# Mutating a nanobody against a GIY-YIG nuclease family protein

The target, a bacterial GIY-YIG nuclease family protein: MALKSEVILLTHRLKKSENLTKSEQFQTYQLYIKISHDLFLTIGQLGQFCFPAGLYIYTGSAKRSMDKRLTRHLAPNKKLRWHIDYLLNNPCAKIIDIKKYKATECQVNAGTNGRIIVPGFGASDCRAGCGSHLKYCSLQQEC

The starting nanobody, numbered sequentially like the target: DVQLVESGGGLVQPGGSLRLSCAASESSSSNFIMAWYRQGPGEQRELVAVIMRSGDTIYADSVKGRFTISRDNAKNMVYLLMSNLRPEDTAVYYCNRGVNGPWGQGTQVTVSS

Predicted starting complex, target first:
Amino acid sequence: MALKSEVILLTHRLKKSENLTKSEQFQTYQLYIKISHDLFLTIGQLGQFCFPAGLYIYTGSAKRSMDKRLTRHLAPNKKLRWHIDYLLNNPCAKIIDIKKYKATECQVNAGTNGRIIVPGFGASDCRAGCGSHLKYCSLQQEC
Amino acid sequence: DVQLVESGGGLVQPGGSLRLSCAASESSSSNFIMAWYRQGPGEQRELVAVIMRSGDTIYADSVKGRFTISRDNAKNMVYLLMSNLRPEDTAVYYCNRGVNGPWGQGTQVTVSS
Repeated sequence: MALKSEVILLTHRLKKSENLTKSEQFQTYQLYIKISHDLFLTIGQLGQFCFPAGLYIYTGSAKRSMDKRLTRHLAPNKKLRWHIDYLLNNPCAKIIDIKKYKATECQVNAGTNGRIIVPGFGASDCRAGCGSHLKYCSLQQEC
Repeated sequence: DVQLVESGGGLVQPGGSLRLSCAASESSSSNFIMAWYRQGPGEQRELVAVIMRSGDTIYADSVKGRFTISRDNAKNMVYLLMSNLRPEDTAVYYCNRGVNGPWGQGTQVTVSS
């Protein structure tokens, strides 16, 4: 009787610890990107766009390794694979901050204020109707 | 404006230690993300370590457990403490806030037995 009770209590503590660990895993990140001058860029197959100077917030996700994903965004001389690569390849676009989130990419992006400059940017998997996972804030900060 | 000057490099034996410094010009006021990069002989430049505005850090797999990035915002300094150095750590080391430059002169680290 006492042994069974102690096993049940320990099982509940283990389940709580496991759940807390899972809920603390980051799956989503945001890159805060300052563009110092108006730019005209080709973004993969999306076409050509004018990027006004200001703050841009890119929302992405990392399913296998957050650190490896962020390391890639900060790496020089990478092949242009994702929409974000075309932006970060320009020296006038600098990552000034990175934030990590437990919520999904679409949830975080939907909660991010800003205007859409490039429809479809990083949004091929978006089910929330975001239109873009890159949000623009003017130098006067609307976000 | 913001000039980043690297220092602290030198010749060191395998297993030794060095501390690199990155000094920012006075006009910069921000606690921006900062990173160390390196370029070895005949190699492309690669990311070594990152310190975020939050204080969170990221390291390349090749240096995890041996290198430590830190910052002192009051002095506008970022540091790279390198321990247990190996010949493959031989490179010019650069600090930067961008992906593709502009790059300073860097500081040479040579690990030779």

All structures and binding changes here are computational predictions, not experimental observations.

Round 1. The I33K variant's predicted engagement with the target fades sharply. In the parent, our best design so far, CDR1's Ile33 rests against target Leu74, Ile95, Ile96 and Ile98 and shares a backbone hydrogen bond with Ile96. Lysine yields no reliable pose, probably because this greasy patch cannot accommodate a charge.

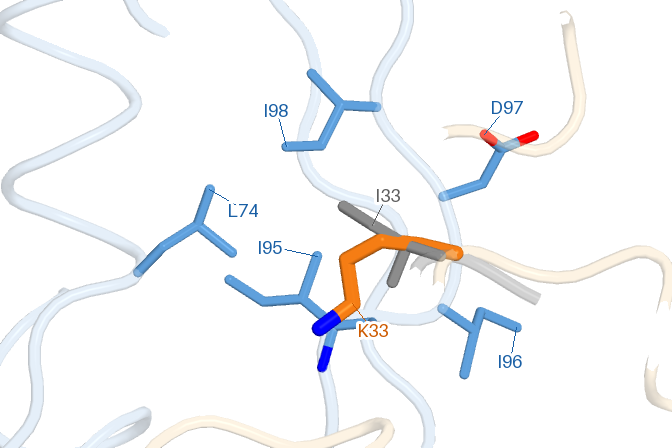
I33K beside target Leu74 and Ile95 through Ile98, with the old side chain gray, the new one orange and target residues blue. Dashes in these pictures mark polar contacts in a single prediction; a bond that most other predictions lack is treated as absent in the text.

Round 2. With F32W+M52F+R97S, predicted affinity falls. Trp32 keeps its hold on target Ile96 and adds Lys34, while Phe52 keeps target Ile98 and adds Leu70. Ser97, like the arginine, only grazes the target. Framework Leu47 loses target Leu74, however, so the larger rings may shift the fit.

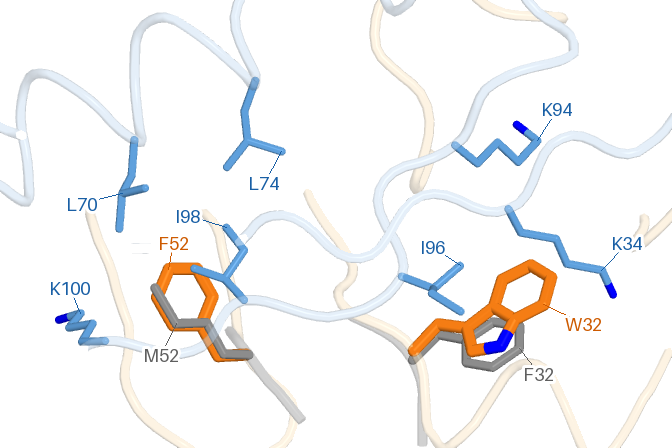
M52F and F32W near target Lys34, Leu70, Ile96 and Ile98.

Round 3. When D56A+I58V+R97N enters the parent, modelled binding declines. In CDR2, Ala56 gives up a faint contact with target Lys100, and the shorter Val58 reaches target Asp67 but no longer Leu70. Asn97 stays marginal. Lost hydrophobic contact could contribute, though no mutation is isolated.

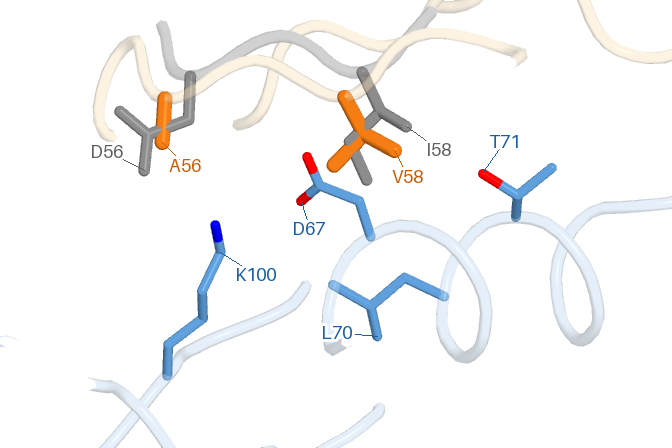
I58V and D56A with target Asp67, Leu70 and Lys100.

Round 4. The V50R+R53H+P102A variant is predicted to engage far more weakly. The parent's Val50 touches target Leu74, Arg53 lies against target Asp97, and Pro102 skims target Lys94. The variant has no dependable placement. A charge beside the leucine is one suspect among the three changes.

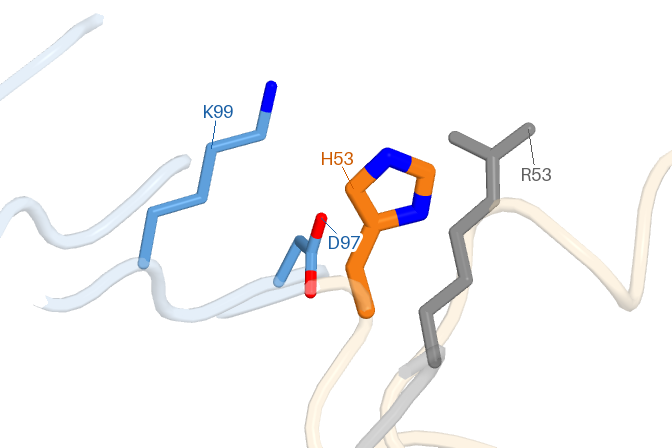
R53H near target Asp97 and Lys99.

Round 5. With R53F+I58E+N96Y, computed affinity drops steeply. The binding geometry becomes uncertain, so we can only speculate. Phe53 removes a positive charge beside target Asp97, Glu58 could repel target Asp67, and Tyr96 adds bulk where asparagine just brushed target Lys94.

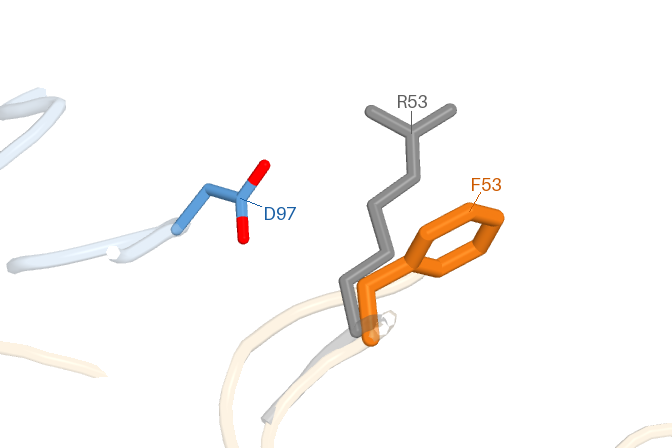
R53F and target Asp97, with the variant laid onto the parent's pose.

Round 6. When V50Y is introduced, predicted binding weakens. Tyrosine retains valine's contact with target Leu74 and extends to Ile98. The extra reach doesn't pay, perhaps because a compact side chain fits this spot better.

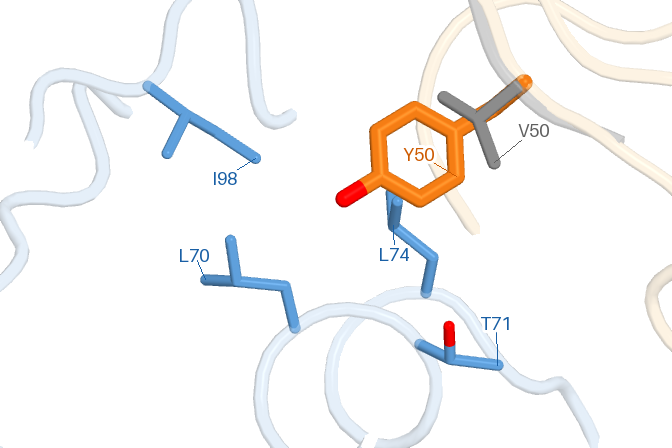
V50Y among target Leu70, Thr71, Leu74 and Ile98, with the parent laid onto the new pose.

Round 7. The G101I variant's engagement likely fades. Gly101 in CDR3 hydrogen-bonds to target Lys94 through its backbone, whereas isoleucine merely leans on that lysine. Glycine's flexibility may be what permits the bond.

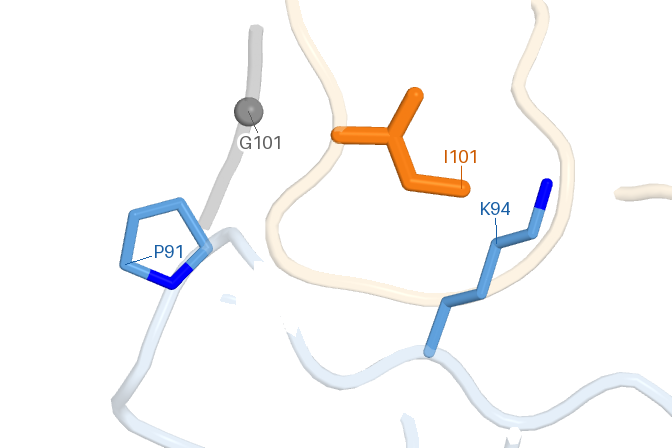
G101I with target Pro91 and Lys94.

Round 8. With R53P+I58V+G98S, predicted affinity stays about where it was, and the parent stands. Pro53 still meets target Asp97, and Val58 this time holds both target Asp67 and Leu70. Ser98 settles against target Lys94, which glycine only grazed. Binder Gly101 loses its bond to that lysine, while binder Lys64 gains a salt bridge to target Asp67, so the changes may cancel.

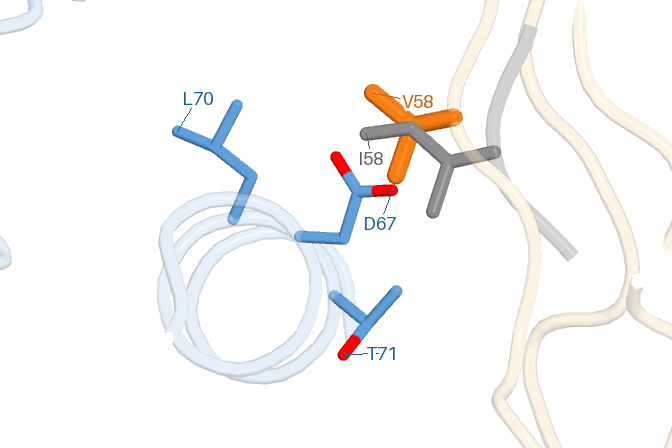
I58V beside target Asp67, Leu70 and Thr71.

Round 9. When M52R goes into the parent, modelled binding declines severely. Methionine offers a flexible, nonpolar contact to target Ile98, and arginine leaves no credible pose. Its charge probably suits neither that isoleucine nor the nearby target Lys99 and Lys100.

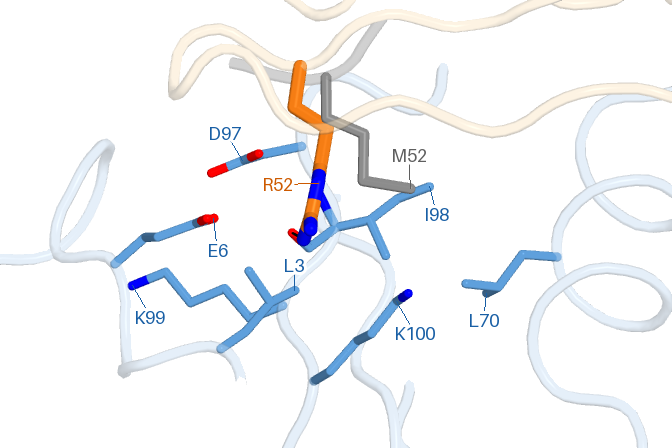
M52R with target Leu70, Ile98, Lys99 and Lys100.

Round 10. The G98Y variant's predicted engagement falls away dramatically. Gly98 makes only glancing contact with target Lys94, yet with tyrosine the complex cannot be placed reliably. The loop may lack room for a ring or need glycine's backbone freedom.

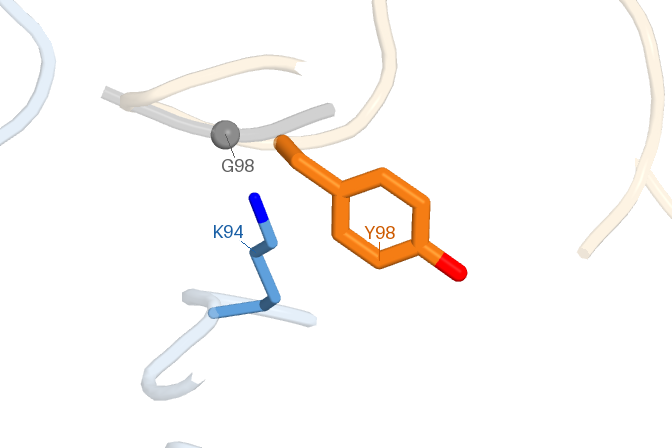
G98Y next to target Lys94.

Round 11. With N31F+I33L+V99T, predicted affinity rises substantially, making this the new parent. Leu33 preserves the backbone bond to target Ile96 and the packing against Leu74, Ile96 and Ile98, while trading Ile95 for Asp97. Thr99 exchanges valine's contact with target Leu74 for a hydrogen bond to the backbone of target Leu88. Phe31, like the asparagine, finds no steady partner, and binder Arg53 gains a backbone hydrogen bond to target Asp97. Added polar bonds around an intact hydrophobic center could explain the gain, but no single mutation can claim it.

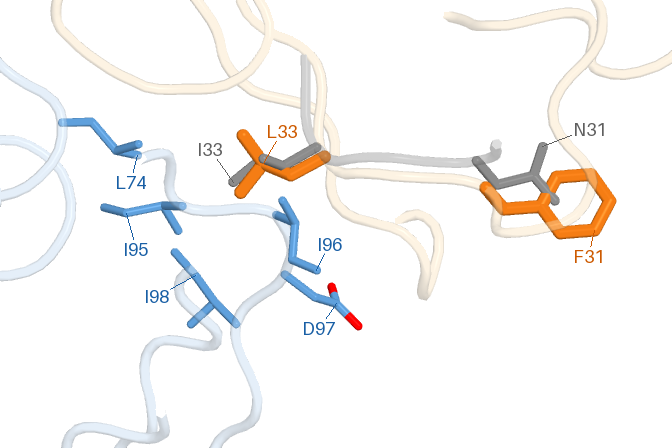
I33L and N31F with target Leu74 and Ile95 through Ile98.

Round 12. When F32V+L33Y+G101W is introduced, computed binding deteriorates badly. No trustworthy pose emerges. Val32 shrinks the side chain covering target Ile96, Tyr33 may overfill leucine's site, and Trp101 replaces the glycine that bonds to target Lys94. Any of these could be responsible.

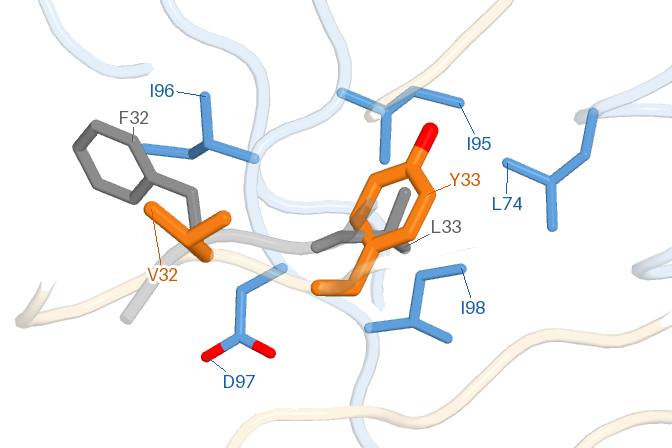
L33Y and F32V beside target Leu74, Ile96 and Ile98.

Round 13. The S28T variant's engagement likely diminishes. Neither side chain steadily touches the target, so the effect appears indirect. Binder Phe32 gains target Asp97, and Thr99 gains packing and a hydrogen bond at target Ile95. Meanwhile, binder Arg53 lets go of target Asp97, and Ile58 of target Asp67.

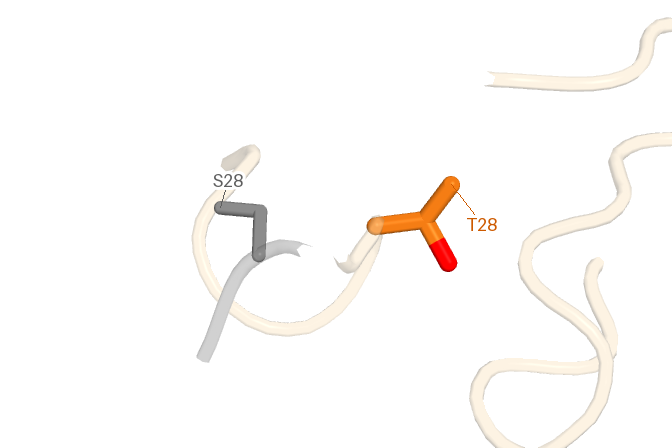
S28T, with the parent laid onto the new pose and no target residue near enough to draw.

Round 14. With F32L+R97F+P102F, expected affinity falls. Leu32 still touches target Ile96, Phe97 remains peripheral, and Phe102 loses proline's light contact with target Lys94. Binder Gly101's bond to that lysine also disappears, a plausible part of the cost.

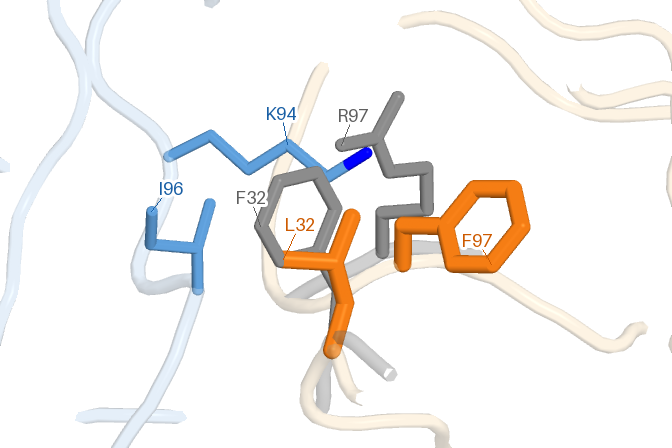
F32L and R97F near target Lys94 and Ile96.

Round 15. When S29I is introduced, predicted binding improves, and the variant becomes the parent. Position 29 has no lasting target contact before or after, but the interface shifts. Binder Leu33 picks up target Ile95, and Thr99's backbone now hydrogen-bonds to target Lys94 and the backbone of Ile95. Binder Arg45 and Ile58 lose their packing against target Pro76 and Asp67, respectively. Isoleucine may reshape CDR1 so that the loops seat better on the target's strand.

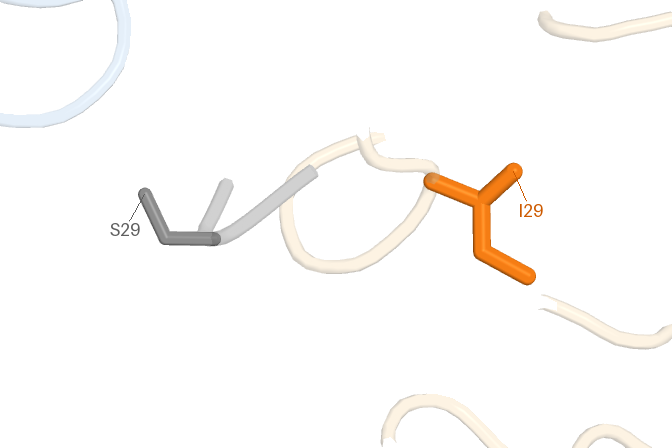
S29I, with the parent laid onto the new pose and no target residue within drawing range.

Round 16. The G98S variant's predicted engagement fades sharply. Glycine skims target Ile95 and Ile96, whereas serine presses on Lys94. Thr99's new backbone bonds vanish, as does Leu33's contact with target Ile95. Binder Ile58 regains target Asp67 and Asn100 bonds to target Leu88's backbone, apparently without compensating. Serine was tolerated in round 8, but with companion mutations and a parent that lacked those Thr99 bonds.

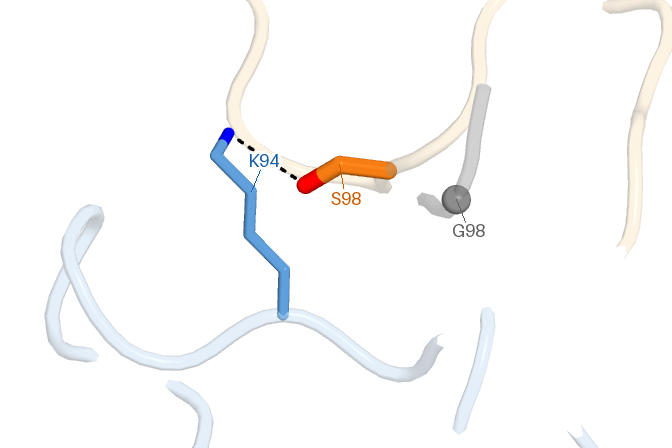
G98S beside target Lys94, with the parent laid onto the new pose.

The best design comes from round 15 and carries S29I+N31F+I33L+V99T. It has a confidently modelled interface and is predicted to bind far better than the start.

Its sequence: DVQLVESGGGLVQPGGSLRLSCAASESSISFFLMAWYRQGPGEQRELVAVIMRSGDTIYADSVKGRFTISRDNAKNMVYLLMSNLRPEDTAVYYCNRGTNGPWGQGTQVTVSS

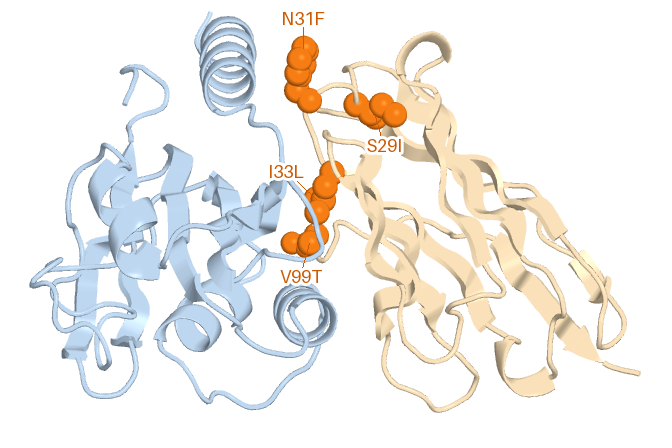
The final complex, with the target pale blue, the binder pale orange and the mutated side chains as orange spheres.

What does this target want? The predictions favor nonpolar cover and backbone hydrogen bonds along its strand from Lys94 to Ile98. In the final model, binder Leu33 spans target Ile95 through Ile98 and pairs with Ile96's backbone. Binder Phe32 covers target Leu10 and Ile96, and Phe31 now reaches target Thr11. In CDR3, a small polar Thr99 bonds to target Ile95 and joins Asn100 and Gly101 in bonding to target Lys94.

Beside the strand, the models prefer moderately sized hydrophobic residues: binder Leu47 and Val50 on target Leu74, Met52 on target Ile98, and Ile58 on target Leu70. Polar contacts complete the site, with binder Tyr37 bonding to target Leu74's backbone and Arg53 forming a salt bridge with target Glu18, though it also sits near the like-charged target Lys99.

The predictions argue for keeping glycine at binder positions 98 and 101 and isoleucine at 29, despite its lack of direct contact. They argue against positive charges at 33 or 52, a bulky ring at 50, and extra packing that costs the backbone bonds to the strand.